# Fitting a helical minibinder to the strands and loops of a cupin

A binder at this site has to cover aromatic rings and other greasy side chains while accommodating the charged groups scattered among them. The target is a cupin type-2 domain-containing protein from Sphingomonas, and the binder is an 80-residue, three-helix miniprotein. Every structure and binding effect here, however believable, is computed rather than measured.

Target sequence: MKTVNDPTATAAPAPRFRKISGGAYVHRVQAMHQGEGAIDIHRFAFFAERQTPYFVMFDMPPGTSEGVHVHGVEDPSEGWLDEYYHIVEGAGIMRIDGEFVAVAKGDVIYTPAGVSHGIENAAEHGNLKVMLTVLAVLPT

Starting binder: LITFEEALENLVEEARDYMKSKGFSDKSIDEITEEFKDEIYSKLEKYGLEDSVEGKFNMLLKMMGELYQAINRMVREAQQ

Predicted structure:
Amino acid sequence: MKTVNDPTATAAPAPRFRKISGGAYVHRVQAMHQGEGAIDIHRFAFFAERQTPYFVMFDMPPGTSEGVHVHGVEDPSEGWLDEYYHIVEGAGIMRIDGEFVAVAKGDVIYTPAGVSHGIENAAEHGNLKVMLTVLAVLPT
Amino acid sequence: LITFEEALENLVEEARDYMKSKGFSDKSIDEITEEFKDEIYSKLEKYGLEDSVEGKFNMLLKMMGELYQAINRMVREAQQ
Repeated sequence: MKTVNDPTATAAPAPRFRKISGGAYVHRVQAMHQGEGAIDIHRFAFFAERQTPYFVMFDMPPGTSEGVHVHGVEDPSEGWLDEYYHIVEGAGIMRIDGEFVAVAKGDVIYTPAGVSHGIENAAEHGNLKVMLTVLAVLPT
Repeated sequence: LITFEEALENLVEEARDYMKSKGFSDKSIDEITEEFKDEIYSKLEKYGLEDSVEGKFNMLLKMMGELYQAINRMVREAQQ
């Protein structure tokens, strides 16, 4: 309903796009997946017909890590997930199925459900910022 | 930093706005959102997630997605 008290005001049509501001859903996690230190996690979920994709940004100070883990076990809060690690800022080291993989700004790393993975900011200075694209998948 | 409670309230407010845009009454919106809040705290207790920051936020995102699916189903059924 348009406002009745302002004849020059019109209700704009609802936008056909949505925005979540950076920092709107940031929270801090200690020892993520038994990793080291505290990292800030930003969440971006646009609820619609499906739960995924959604996006998670890790903001990782020097010396912090997401510990090695696997998405492939039914979990009441997560489930089976494919993930894409987009390195937005900084550099780090991933451990993927036991292999050490150097990663740097501009890289994209794909870890499907069932692949063991973790990421560390081994730098002395500067945060490692990683945007994850997360997709829920059916168990195989 | 946002707390779980602040995130829940923000996302519930977005869901209320969405339901308004779909023609739900204020009464229905209040009932649906109160039931959702009760259910999420019940699930956090059931799965022992009250002290897990990551677990709580993961459950919140999952259940918000389920809420929107339920809302959209109600809209489709009302159009029959």

At the outset, the binder's N-terminus lies along the target strand from Val26 to Arg28, helix 1 meets the target's Tyr25, and helix 3 runs past its Arg43, Phe47 and the loop from Pro76 to Glu78. Each round is built on and compared with the incumbent, the best design so far.

## Round 1: leucine 61 to phenylalanine

Leu61, in the binder's helix 3, rests against the target's Arg43 and Phe47. The replacement is predicted to strengthen binding greatly, and the variant becomes the incumbent. Phe61 keeps both contacts and also reaches the target's Tyr25 and Ala45. Its broad ring probably fills space that leucine leaves open.

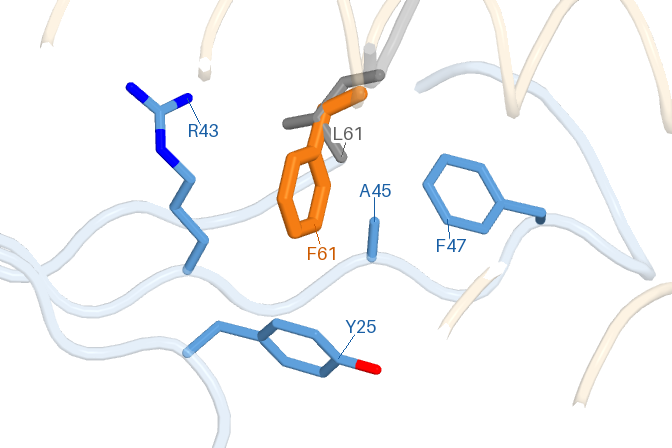
Leucine 61 (gray) to phenylalanine (orange), with target residues Tyr25, Arg43, Ala45 and Phe47 in blue. Dashes in these pictures mark polar contacts in a single prediction; the text follows the consensus of the predictions, so the two can differ.

## Round 2: leucine 1 to lysine, phenylalanine 57 to asparagine, lysine 62 to proline

Leu1 lies on target residues Val26 to Arg28, Phe57 touches the target's His27 and Arg43, and Lys62 hydrogen-bonds to its Gln51 and Pro76. The variant ranks far worse and is dropped. No reliable binding arrangement emerges. Two hydrophobic contacts are exchanged for polar groups while proline enters helix 3, and any of these could be responsible.

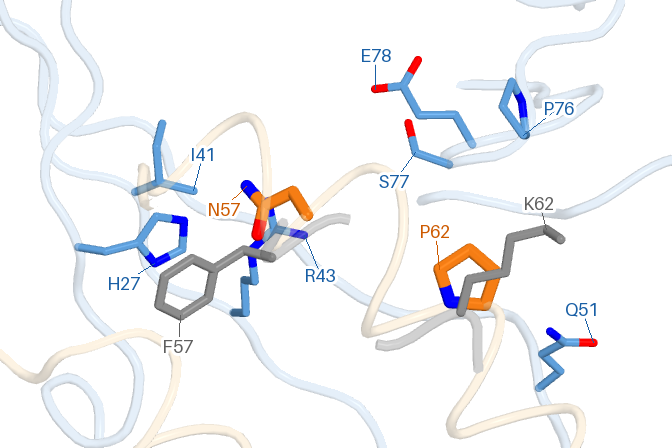
Phenylalanine 57 to asparagine and lysine 62 to proline, drawn with target His27, Arg43, Gln51 and Pro76.

## Round 3: methionine 64 to arginine, asparagine 72 to phenylalanine, glutamine 79 to tryptophan

Along helix 3, Met64 touches the target's Phe47, Asn72 hydrogen-bonds to its Ala48 backbone, and Gln79 has no lasting partner. The predicted effect is strongly negative, so the incumbent stays. The binder's position becomes uncertain. Putting a charge where methionine covers a ring may be costly, though the two new aromatics could also contribute.

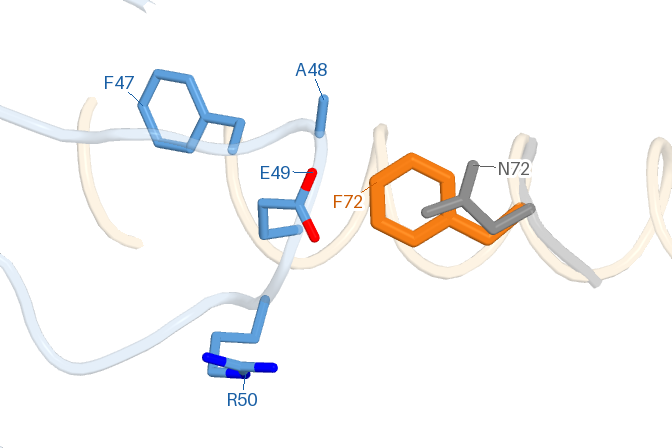
Asparagine 72 to phenylalanine, drawn with target residues Phe47 to Arg50.

## Round 4: glutamate 14 to valine, glycine 23 to phenylalanine, valine 53 to leucine, glycine 65 to leucine

Glu14 hydrogen-bonds to the target's Tyr25, while Gly23 sits in a loop without steady contact. Val53 grazes the target's His27 to Val29, and Gly65 its Phe47 and Gln51. Together the replacements are predicted to destabilize the complex severely and are discarded. With no trustworthy pose to inspect, crowding and the missing hydrogen bond are both possible causes.

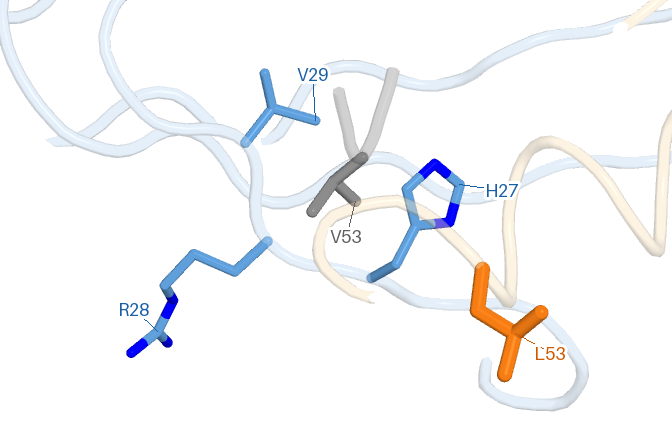
Valine 53 to leucine, drawn with target His27, Arg28 and Val29.

## Round 5: glutamine 69 to leucine

Gln69, on helix 3, leans against the target's Gln51. The replacement is predicted to be neutral and is not kept. Leucine touches the same residue, suggesting that this contact does not need the amide.

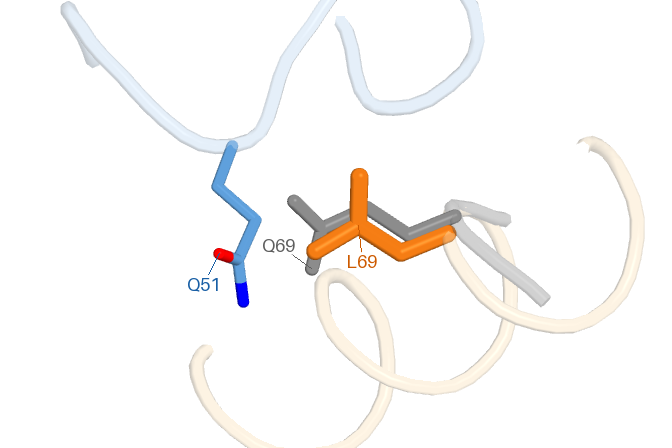
Glutamine 69 to leucine, drawn with target Gln51.

## Round 6: glutamate 14 to aspartate, asparagine 58 to aspartate, alanine 78 to serine

Glu14 hydrogen-bonds to the target's Tyr25, and Asn58 to its Arg43 and Glu78. The binder's Ala78 makes no steady contact. The variant ranks about level, leaving the incumbent in place. Asp58 forms a salt bridge with Arg43 but sits near the like charge of Glu78, and the shorter Asp14 only brushes Tyr25. Gains and losses may cancel.

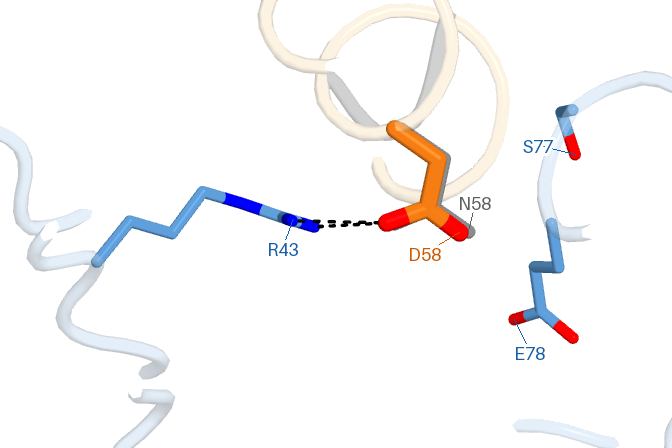
Asparagine 58 to aspartate, drawn with target Arg43, Ser77 and Glu78.

## Round 7: alanine 7 to isoleucine, phenylalanine 61 to isoleucine, glutamate 66 to threonine, tyrosine 68 to leucine

Ala7 touches the target's Tyr25, and Phe61 sits among its Tyr25, Arg43, Ala45 and Phe47. Glu66 skims the target's Gln51, while Tyr68 covers its Phe47 and Ala48. This set is predicted to weaken binding sharply and is rejected. No dependable pose remains. Given round 1, losing the ring at 61 is a likely contributor, though it is not isolated here.

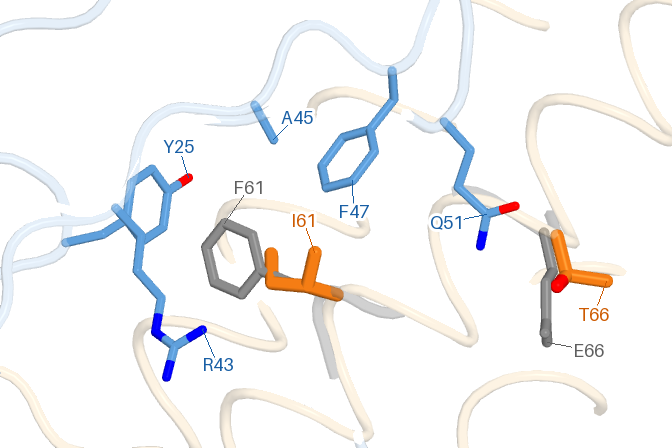
Phenylalanine 61 to isoleucine and glutamate 66 to threonine, drawn with target Tyr25, Arg43, Ala45, Phe47 and Gln51.

## Round 8: asparagine 72 to isoleucine

Asn72 hydrogen-bonds to the backbone of the target's Ala48. The predicted effect is negligible, and the incumbent is unchanged. Ile72 rests on Ala48 instead, and the binder's Lys62 loses its backbone bond to the target's Gln51. Nonpolar contact seems an even trade.

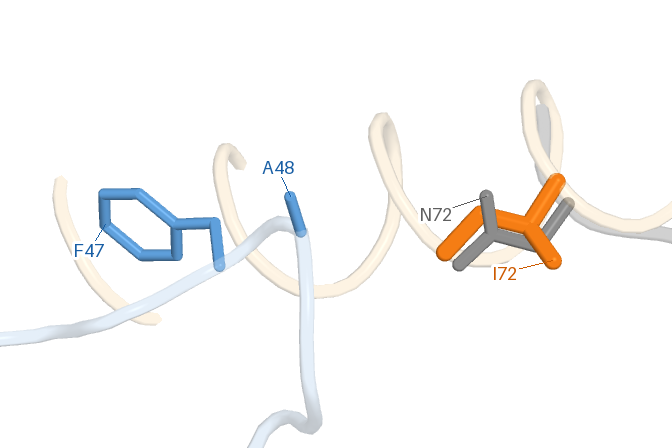
Asparagine 72 to isoleucine, drawn with target Phe47 and Ala48.

## Round 9: asparagine 10 to arginine, glutamate 54 to leucine, asparagine 72 to isoleucine

Asn10 touches the target's Tyr25, and Asn72 bonds to its Ala48. Glu54 lies against the target's Val29, Met32 and His33, hydrogen-bonding to the histidine but sitting near the like-charged Glu78. The combination is predicted to be beneficial and becomes the incumbent.

Arg10 keeps Tyr25 and adds a hydrogen bond to the target's Ala24 backbone. Leu54 retains its three neighbors, giving up the hydrogen bond but shedding the repulsive charge. Ile72 scarcely reaches Ala48 and was neutral alone, so the gain probably comes from Arg10, Leu54 or both.

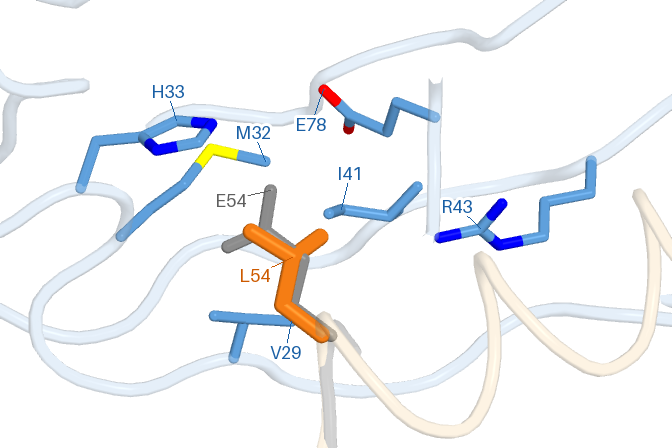
Glutamate 54 to leucine, drawn with target Val29, Met32, His33 and Glu78.

## Round 10: alanine 7 to proline, leucine 11 to serine, tyrosine 18 to glycine

In helix 1, Ala7 and Leu11 meet the target's Tyr25, and Tyr18 touches its Ala48. The variant ranks much worse and is set aside. It cannot be placed confidently on the target. Proline and glycine both disfavor helices, and two large side chains disappear, so folding and packing may suffer together.

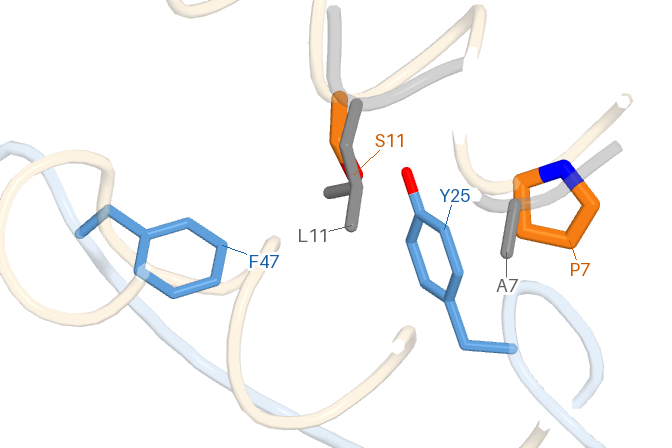
Leucine 11 to serine and alanine 7 to proline, drawn with target Tyr25 and Phe47.

## Round 11: glycine 65 to aspartate, tyrosine 68 to valine, glutamine 69 to leucine, glutamine 79 to asparagine

Gly65 and Gln69 lightly touch the target's Phe47 and Gln51, with Gln69 also grazing its Arg50. Tyr68 covers the target's Phe47 and Ala48, and Gln79 has no steady partner. The predicted effect is positive, and all four replacements enter the incumbent.

Val68 keeps Phe47, Leu69 settles on the target's Glu49 and Arg50, Asp65 brushes its Tyr54, and Asn79 stays free. The binder's Glu14, Ala15 and Tyr18 now reach Phe47, while its Tyr18 leaves Ala48 and its Asn58 leaves the target's Ser77 and Glu78. The smaller residue at 68 may let Phe47 nestle between the helices, but no replacement can take sole credit. Leu69 alone was neutral in round 5.

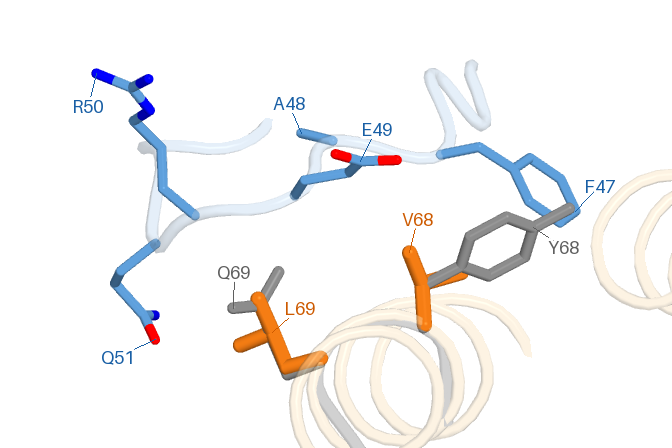
Glutamine 69 to leucine and tyrosine 68 to valine, drawn with target residues Phe47 to Gln51.

## Round 12: isoleucine 72 to lysine

Ile72 now rests on the target's Glu49. Lysine is predicted to be deleterious and is not adopted. It gains a salt bridge with Glu49 and a hydrogen bond to the target's Phe47 backbone, but the binder's Tyr18 loses its hold on both residues. The new bonds apparently displace more valuable contacts.

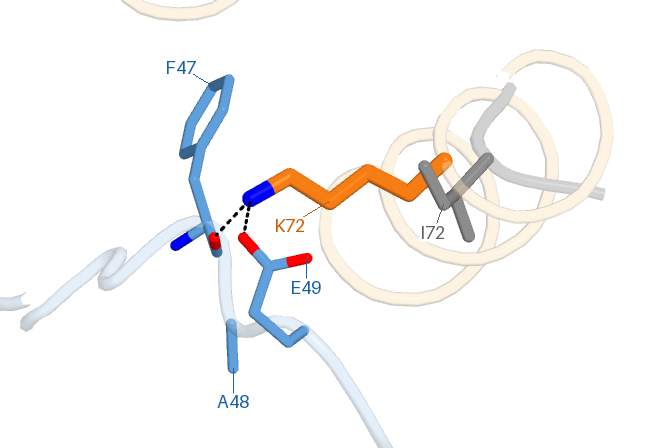
Isoleucine 72 to lysine, drawn with target Phe47, Ala48 and Glu49.

## Round 13: isoleucine 72 to alanine

The starting point is again Ile72 against the target's Glu49. Predicted binding is essentially unchanged, and isoleucine stays. Alanine still touches Glu49, so extra bulk here seems to add little.

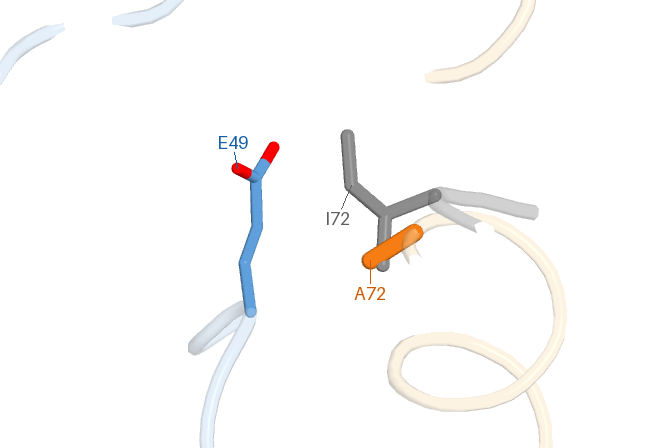
Isoleucine 72 to alanine, drawn with target Glu49.

## Round 14: leucine 69 to histidine

Leu69 lies across the target's Glu49 and Arg50. The replacement is predicted to weaken binding, so leucine is retained. His69 touches the target's Gln51 instead, and the binder's Tyr18 loses its hydrogen bond to Glu49. Other contacts shift, including a new one between the binder's Leu11 and the target's Phe47, without compensating. Leucine may be helping to position this target loop.

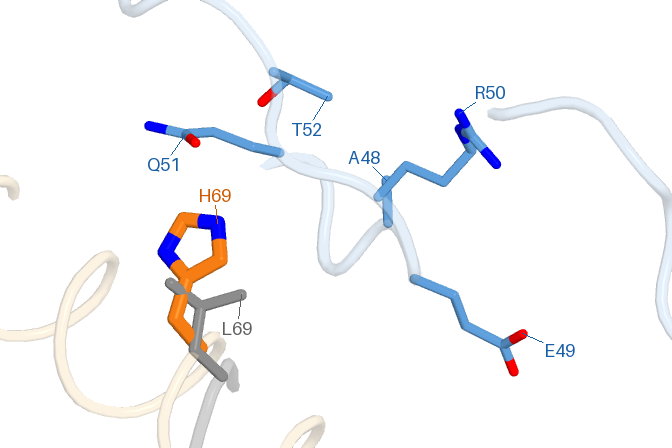
Leucine 69 to histidine, drawn with target residues Ala48 to Thr52.

## Round 15: arginine 10 to glycine, glutamate 14 to leucine, valine 68 to alanine

Arg10 engages the target's Ala24 and Tyr25. Glu14 forms a salt bridge with the target's Arg18, hydrogen-bonds to its Tyr25 and, like Val68, touches its Phe47. The predicted effect is heavily negative, and the incumbent stands. No convincing pose is found, perhaps because helix 1 loses polar anchors just as the cover over Phe47 thins.

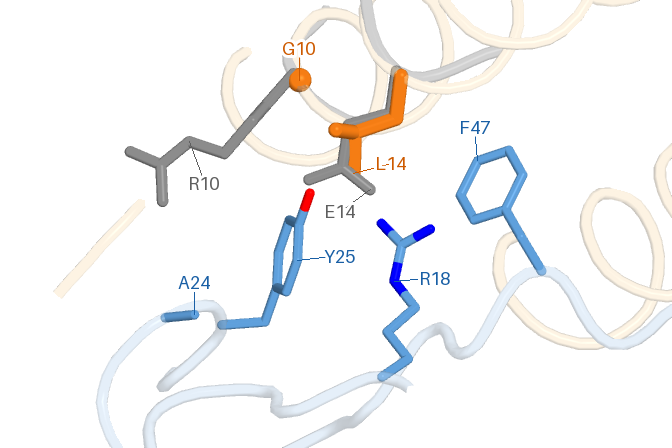
Glutamate 14 to leucine and arginine 10 to glycine, drawn with target Arg18, Ala24, Tyr25 and Phe47.

## Round 16: leucine 54 to tryptophan, phenylalanine 61 to histidine, alanine 78 to tryptophan

Leu54 contacts the target's Val29, Met32 and His33, and Phe61 its Tyr25 and Arg43 to Ala45. The binder's Ala78 has no regular partner. The variant ranks far below the incumbent and is abandoned. Its placement is unresolved. Histidine may be too polar at 61, or tryptophan too large at 54.

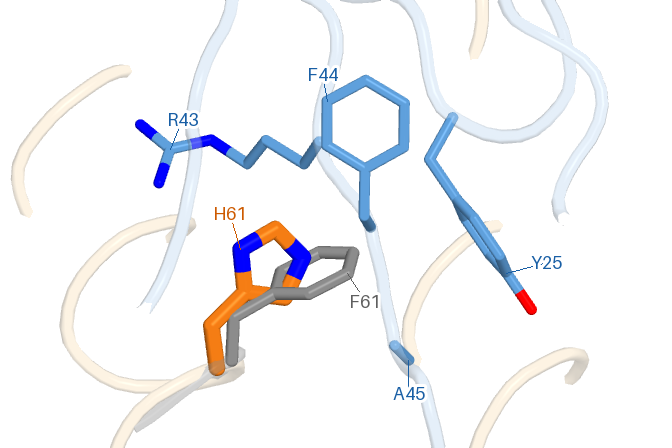
Phenylalanine 61 to histidine, drawn with target Tyr25, Arg43, Phe44 and Ala45.

## Round 17: alanine 15 to glycine, phenylalanine 24 to tyrosine, asparagine 79 to phenylalanine

Ala15 touches the target's Phe47, while Phe24, in a binder loop, and Asn79 lack steady target contacts. The trio is predicted to destabilize the complex greatly and is not carried forward. No firm pose results. Glycine removes a methyl contact and may loosen helix 1, but the contacts hardly explain so large a loss.

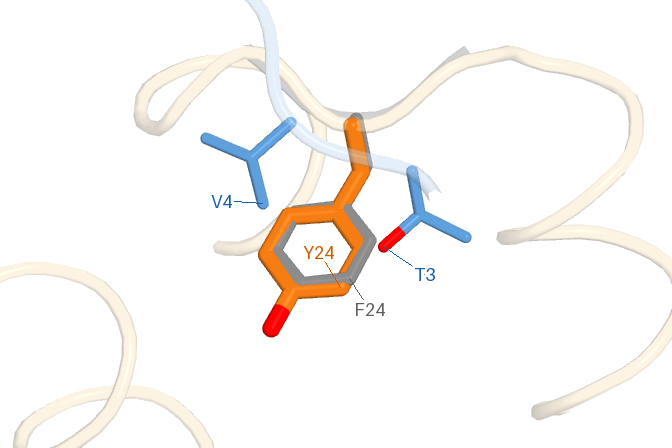
Phenylalanine 24 to tyrosine, drawn with target Thr3 and Val4.

## Round 18: leucine 69 to alanine

Leu69 spans the target's Glu49 and Arg50. The variant ranks worse, and the incumbent holds. Ala69 makes no lasting contact, the binder's Tyr18 stops packing on Glu49, and its Arg76 loses a hydrogen bond to that residue's backbone. As in round 14, leucine appears to support neighboring contacts, a role that seems to depend on the replacements made since round 5.

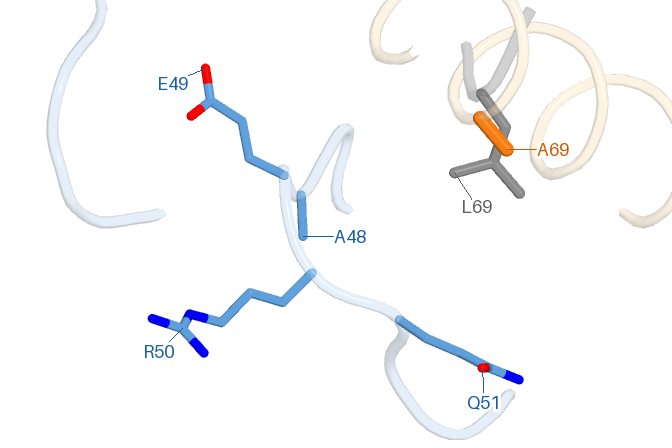
Leucine 69 to alanine, drawn with target residues Ala48 to Gln51.

## The final design and what this target wants

The best design is the round 11 variant, which also carries the replacements from rounds 1 and 9. It ranks far better than the start, with a confidently predicted interface.

Final binder: LITFEEALERLVEEARDYMKSKGFSDKSIDEITEEFKDEIYSKLEKYGLEDSVLGKFNMLFKMMDELVLAIIRMVREANQ

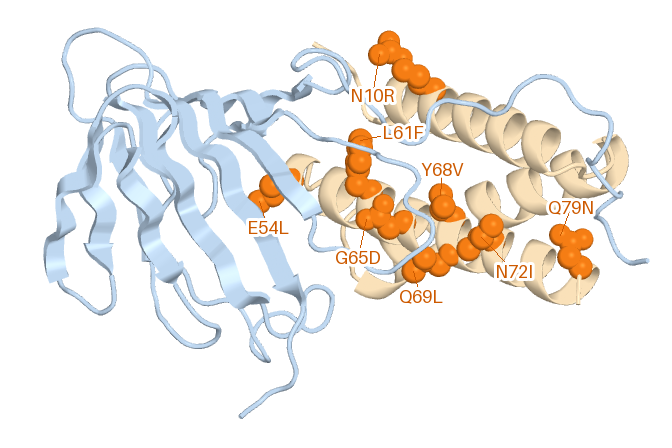
The final complex, with the target pale blue, the binder pale orange and side chains that differ from the start as orange spheres.

Most clearly, the predictions favor phenylalanine at binder position 61, against the target's Tyr25 and Arg43 to Ala45. They also favor leucine at 69 on the target's Glu49 and Arg50, where the binder's Tyr18, Lys22 and Arg76 make polar bonds to Glu49.

Other preferences rest on combined replacements or retained contacts. The target's Phe47 is enclosed by the binder's Ala15, Met64, a compact Val68, Glu14 and Tyr18. Its Tyr25 is covered by the binder's Ile2, Ala7 and Leu11, with Arg10 and Glu14 adding hydrogen bonds there and nearby. The binder's Leu1 and Phe57 give hydrophobic cover to the target's His27, Asn58 hydrogen-bonds to its Arg43, and uncharged Leu54 suits its Val29 and Met32.

Binder position 72 tolerates isoleucine or alanine, but the predictions disfavor lysine there despite its salt bridge. They also count against histidine or alanine at 69 and, less specifically, against combinations that strip hydrophobic contacts or put proline or glycine into the helices.